Scientist: Which surface does this binder cover? The target is a MoaD family protein from Methanofollis, possibly just one domain of it.

Target sequence: MRIKVKSFATFRNILENEREMEVAEGTTVAALLDLLIQERPALREAMFEAPGVLQDHVNILRNGRNIHFEDGLDTRITNNDVISLFPPVGGG

Starting binder sequence: HEIEKIEKFLRDIISVIQPYEEIGADVLERFLKNPSEEEEEDLEIFLSAFVQALLYQYVKFLNQ

Colleague: It lays two helices across a sheet and the neighboring loops. The target's F8, L61 and F86 form a hydrophobic middle, with charged K4, K6, R12 and E18 to one side and the loop from G64 to F69 to the other. All structures and changes in binding here are computed, not measured.

Scientist: With the starting binder as incumbent, is the V27S/L55I candidate a stronger binder?

Colleague: No, it is predicted to be weaker. In helix 1, V27 rests against the target's F8, a contact the small, polar serine gives up. In helix 2, isoleucine only grazes the target's F69, which L55 covered. The binder's E41 also loses its salt bridge to the target's K6. Thinner hydrophobic contact probably contributes.

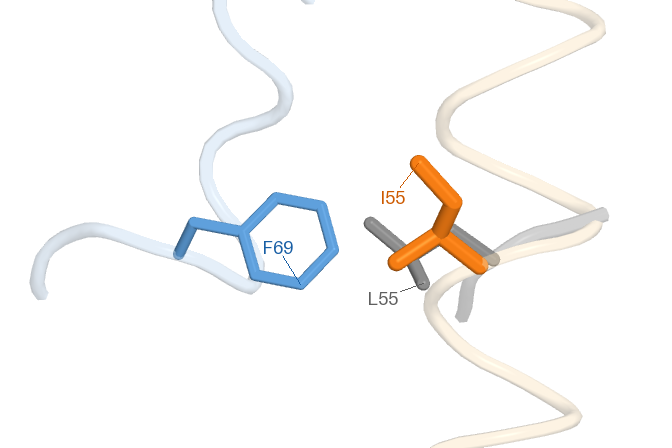
L55I beside the target's F69, with the old side chain gray, the new one orange and target residues blue. The close-ups each come from a single predicted structure, whose polar contacts are dashed; the discussion ignores those that don't recur across predictions.

Scientist: Does binding survive F46Y/Q52R intact?

Colleague: No, predicted binding weakens sharply, and the candidate cannot be placed reliably. Both positions are in helix 2. F46 only brushes the target's F86, but Q52 hydrogen bonds to the backbone of the target's G64 and N66 and lies against R65 and F69. Arginine may fit that loop poorly, bringing positive charge near R65, though the tyrosine could also matter.

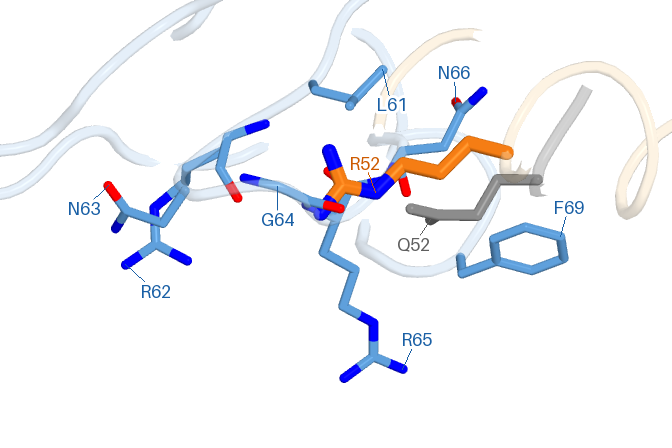
Q52R, overlaid on the incumbent's pose, with the target's L61 through N66 and F69.

Scientist: A basic question: what does D26N/Q52D do to affinity?

Colleague: It greatly reduces predicted affinity, leaving no dependable pose. D26, in helix 1, hardly reaches the target's R12. At 52, aspartate is shorter than glutamine and has no side-chain hydrogen to donate, so it plausibly cannot keep the same backbone bonds.

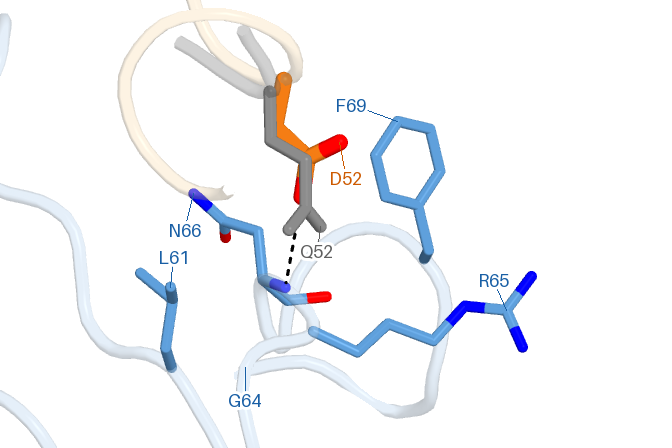
Q52D with the target's L61, G64, R65, N66 and F69.

Scientist: True or false: with S15Y/S48M/V59P, the binder no longer binds as well as the incumbent.

Colleague: True, it is predicted to bind far less well, and its placement is uncertain. S15 in helix 1 skims the target's H57 and V89, and S48 in helix 2 skims L61 and G64. Larger residues might crowd those spots. V59 has no lasting target contact, but proline could disrupt helix 2.

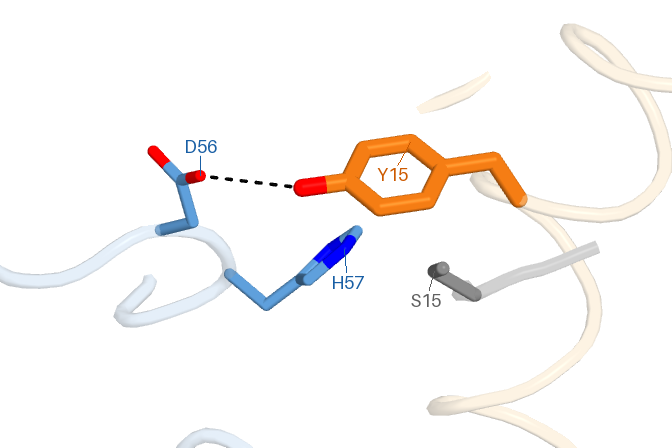
S15Y near the target's D56 and H57.

Scientist: Does D12N/Y20F bind more strongly?

Colleague: No, the prediction is about equivalent, and the incumbent stays. Position 12, in helix 1, makes no sustained contact in either form. Further along, Y20 hydrogen bonds to the target's N59 and touches F86, while phenylalanine simply leans on N59. The hydroxyl seems dispensable.

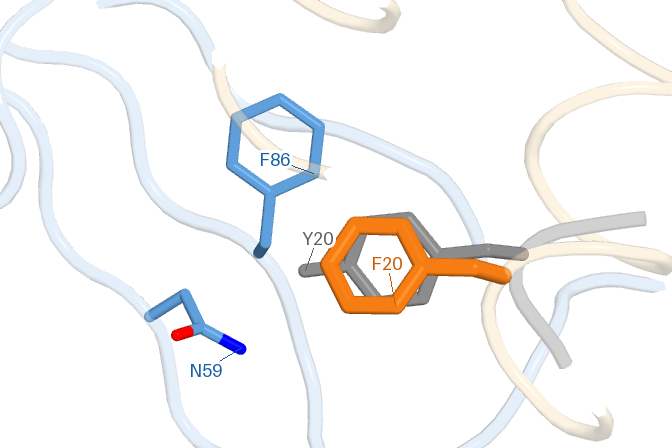
Y20F with the target's N59 and F86.

Scientist: Does binding hold up under D42T/A49G/A53Q?

Colleague: No, modelled binding falls steeply, with no trustworthy pose. All three are in helix 2. D42 forms salt bridges with the target's K6 and R12, which neutral threonine cannot do. A49 sits against the target's L61 and F86, and glycine removes that methyl group while tending to loosen helices. A53 just reaches the target's N59. Their shares cannot be separated.

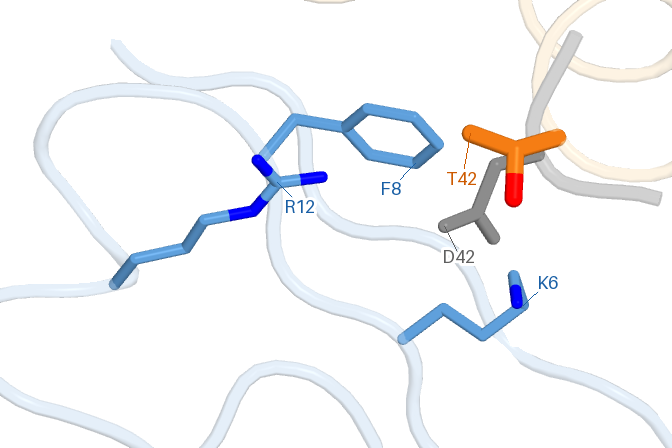
D42T with the target's K6, F8 and R12.

Scientist: What does V27P/Q52A do to affinity?

Colleague: It lowers predicted affinity a great deal, and the pose is unresolved. Proline may bend helix 1 where V27 meets the target's F8, and alanine cannot make Q52's hydrogen bonds to the loop. Either could be enough.

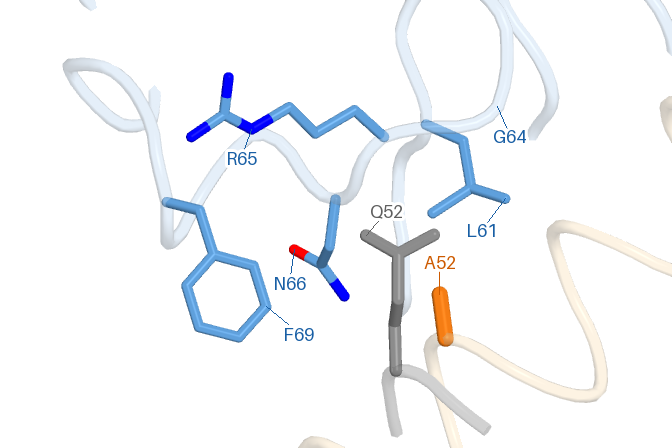
Q52A with the target's L61, G64, R65, N66 and F69.

Scientist: True or false: D42E/F46L binds less well than the incumbent.

Colleague: True, by the prediction. Glutamate keeps the salt bridges to the target's K6 and R12, and leucine, like phenylalanine, scarcely meets F86. But the binder's V27 leaves the target's F8, and its E41 loses the salt bridge to K4 and close contact with K6. The longer acid or the smaller hydrophobe may shift the helices.

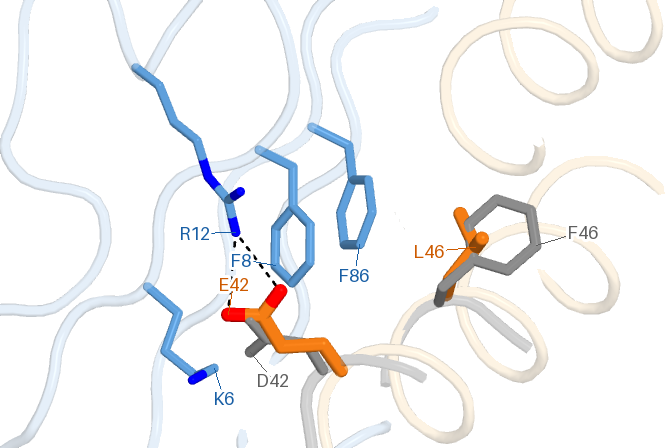
D42E/F46L with the target's K6, F8, R12 and F86.

Scientist: Is E38V/F46W/Y56F stronger than the incumbent?

Colleague: No, it is predicted to be weaker, without a reliable pose. In helix 2, valine removes E38's negative charge from beside the target's E18, tryptophan adds bulk near F86, and phenylalanine drops the hydroxyl of Y56, which lies against the target's H68. The old contacts do not explain the loss.

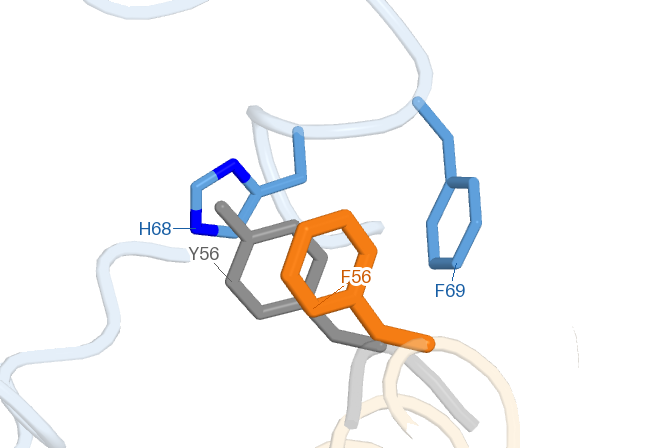
Y56F with the target's H68 and F69.

Scientist: Does binding come through E38S/L55P/Y56F intact?

Colleague: No, computed binding is much weaker and the placement doubtful. Proline is a natural suspect, since it interrupts helical hydrogen bonding where L55 meets the target's F69. The mutations at 38 and 56 cannot be judged separately.

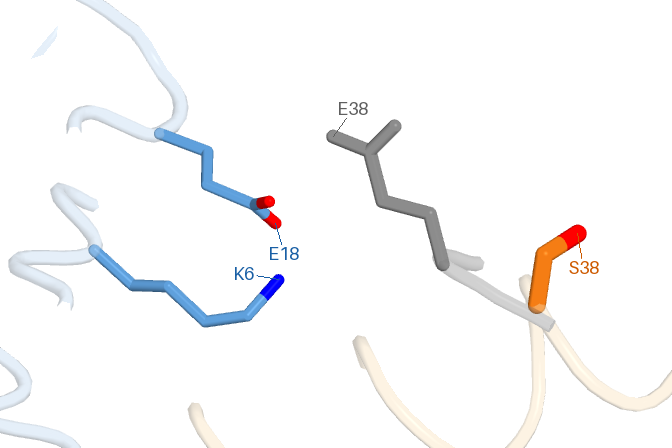
E38S, overlaid on the incumbent's pose, with the target's K6 and E18.

Scientist: And what does P19N/E38S do to affinity?

Colleague: It raises predicted affinity, making this the incumbent. In helix 1, P19 touched the target's V89. Asparagine keeps that contact, hydrogen bonds to V89's backbone and reaches H57. S38 replaces a like-charge encounter with hydrogen bonds to the target's K6 and E18. The binder's E22 and I23 also settle against V89, and R30 against R12, although Y20 leaves F86. Both mutations plausibly help.

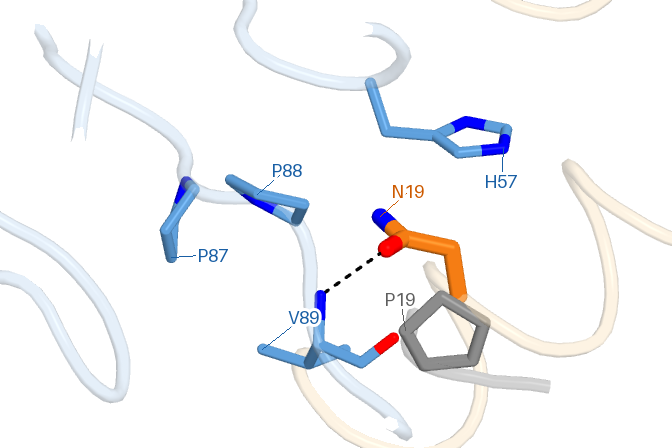
P19N with the target's H57, P87, P88 and V89.

Scientist: True or false: adding Y20F/F46W leaves it binding less well.

Colleague: False, it is predicted to bind better, and both mutations are carried forward. F20 gives up the hydrogen bond to the target's N59 but lies against both N59 and F86. W46 makes real contact with F86, which phenylalanine hardly did. Covering that ring from both helices may explain the gain. Each mutation appeared earlier in a candidate that did not improve, so context seems to matter.

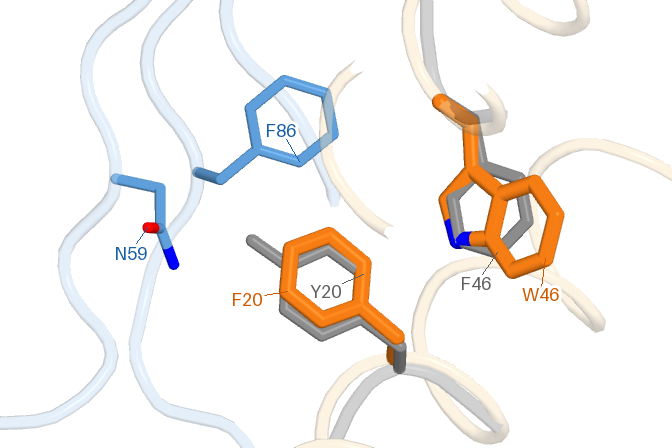
Y20F/F46W with the target's N59 and F86.

Scientist: Is D42I/W46V stronger than this incumbent?

Colleague: No, far weaker in the prediction. I42 still touches the target's F8 but loses the salt bridge to K6, while V46 contacts F8 and F86. The binder's S38 loses its hydrogen bond to K6, its S15 loses one to the target's H57, and its N19 slips off H57. Hydrophobic contact apparently cannot replace that polar network.

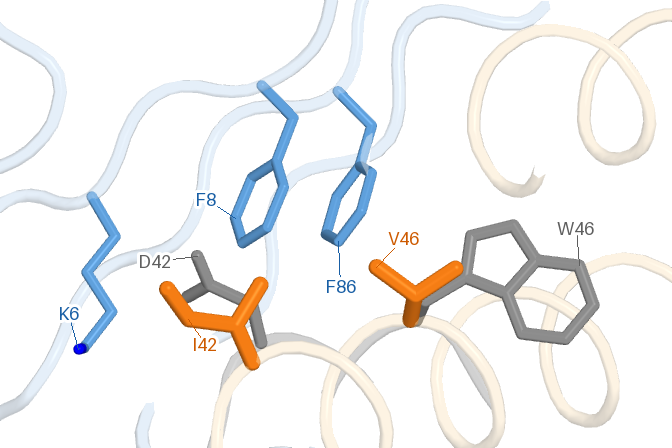
D42I/W46V with the target's K6, F8 and F86.

Scientist: Does binding survive E22R/A53D/Y56R?

Colleague: Not intact, as it is predicted to weaken. R22 keeps the contact with the target's V89, D53 gains a hydrogen bond to N59, and the binder's N19 gains one to the backbone of G90. However, R56 touches only the target's H68, where tyrosine now also reaches F69. Losing that aromatic contact, or burying an acid at 53, may outweigh the new bonds.

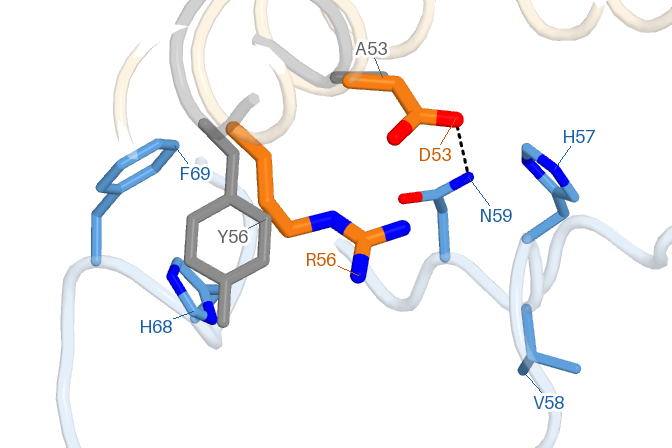
Y56R and A53D with the target's H57, V58, N59, H68 and F69.

Scientist: How does F20E/Q52R affect affinity?

Colleague: It cuts predicted affinity severely, and no pose is convincing. Glutamate puts a charge where F20 covered the target's F86, and arginine again replaces the glutamine that grips the loop backbone. Every replacement of Q52 has fared badly, though always alongside another mutation.

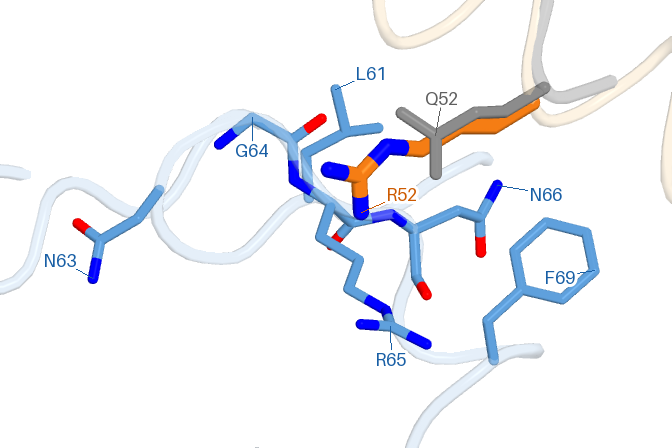
Q52R, overlaid on the incumbent's pose, with the target's L61, N63 through N66 and F69.

Scientist: True or false: Q18R/E22V/Y56W falls short of the incumbent.

Colleague: False, predicted binding improves, and it becomes the incumbent. W56 keeps contact with the target's H68 and F69 and adds a hydrogen bond to H68, as its ring NH allows. V22 offers the target's V89 a hydrophobic partner in place of an acid. Position 18, in helix 1, has no regular contact either way. The binder's N19 also gains a bond to the backbone of the target's P87. No single mutation can take the credit.

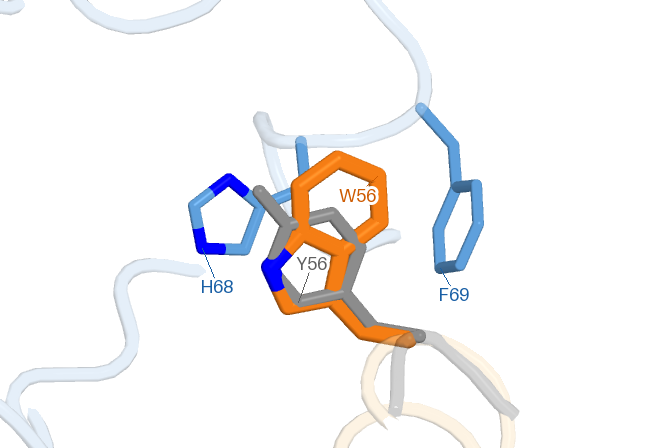
Y56W with the target's H68 and F69.

Scientist: Does F20N/R30D make a stronger binder?

Colleague: No, a weaker one by prediction. In helix 1, D30 turns a like-charge pairing with the target's R12 into a salt bridge. But N20 loses phenylalanine's contacts with N59 and F86, and the binder's I23 comes away from the target's F8. The hydrophobic losses probably outweigh the better charge match.

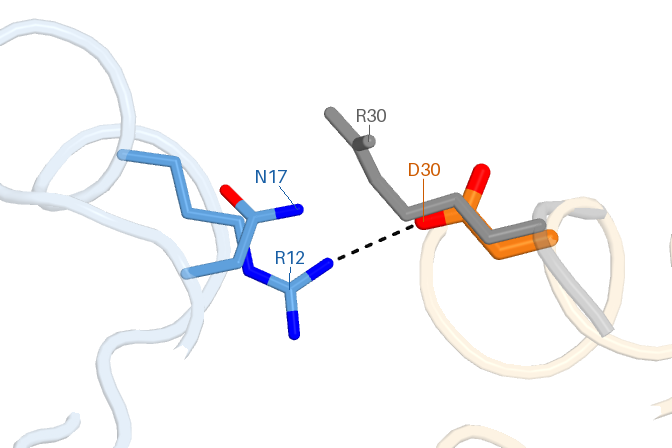
R30D with the target's R12 and N17.

Scientist: Is binding preserved with N19F/S38K?

Colleague: No, it is predicted to weaken greatly. F19 touches the target's H57, P88 and V89 but loses asparagine's backbone hydrogen bonds. K38 forms a salt bridge with the target's E18, yet gives up serine's bonds to E18 and K6. The binder's S15 also loses its bond to H57. Small polar groups appear to suit these sites better.

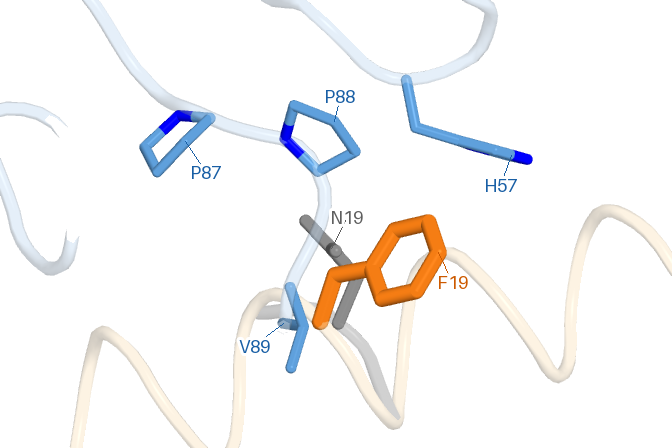
N19F with the target's H57, P87, P88 and V89.

Scientist: What does F20W/I23F do to affinity?

Colleague: It reduces predicted affinity substantially. W20 keeps the contacts with the target's N59 and F86. I23 reached F8, A9, F86 and V89, whereas F23 keeps only A9 and V89. The hydrogen bonds from the binder's S15 to H57 and N19 to P87 also go, as does R30's close contact with R12. The extra bulk may push helix 1 out of position.

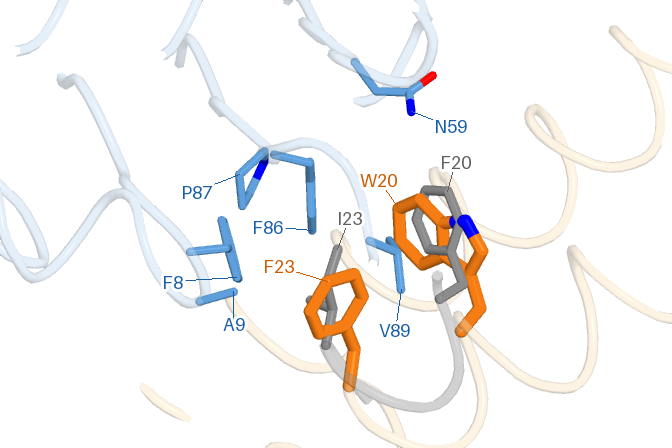
I23F and F20W with the target's F8, A9, N59, F86, P87 and V89.

Scientist: Which design is best overall?

Colleague: The incumbent, carrying Q18R/P19N/Y20F/E22V/E38S/F46W/Y56W. It is predicted to bind far better than the start, with a confidently modelled interface.

Final binder sequence: HEIEKIEKFLRDIISVIRNFEVIGADVLERFLKNPSESEEEDLEIWLSAFVQALLWQYVKFLNQ

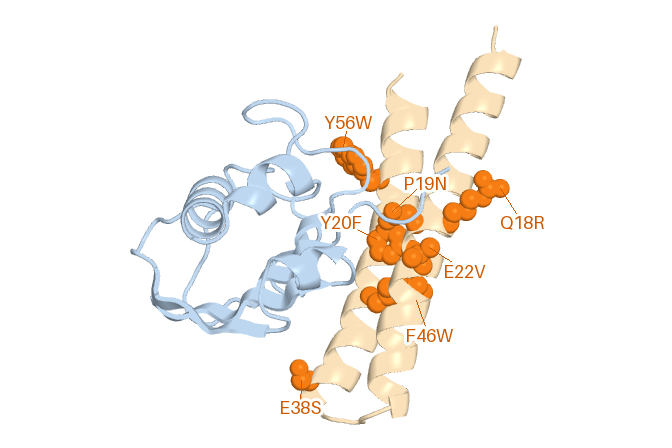
The final complex, with the target pale blue, the binder pale orange and side chains that differ from the start as orange spheres.

Scientist: So what does this target want from a binder?

Colleague: The predictions favor close hydrophobic cover of the target's F8, L61 and F86, supplied by the binder's F20, I23, V27, I45, W46 and small A49. At the edges, they favor V22 against the target's V89, and L55 and W56 against its H68 and F69 patch.

They also favor well-fitted polar side chains on the binder: Q52 for the backbone of the target's G64 and N66, N19 for that of P87 and V89, S15 for H57, S38 for K6 and E18, and D42 for K6 and R12. Most mutations came in groups, so these individual preferences are inferences.

They disfavor new prolines within the helices, replacing Q52, removing the charge at 42, small polar or charged residues at 20, and extra bulk at 19 or 23. A new salt bridge does not appear to pay when it comes with the loss of central hydrophobic contact or established hydrogen bonds.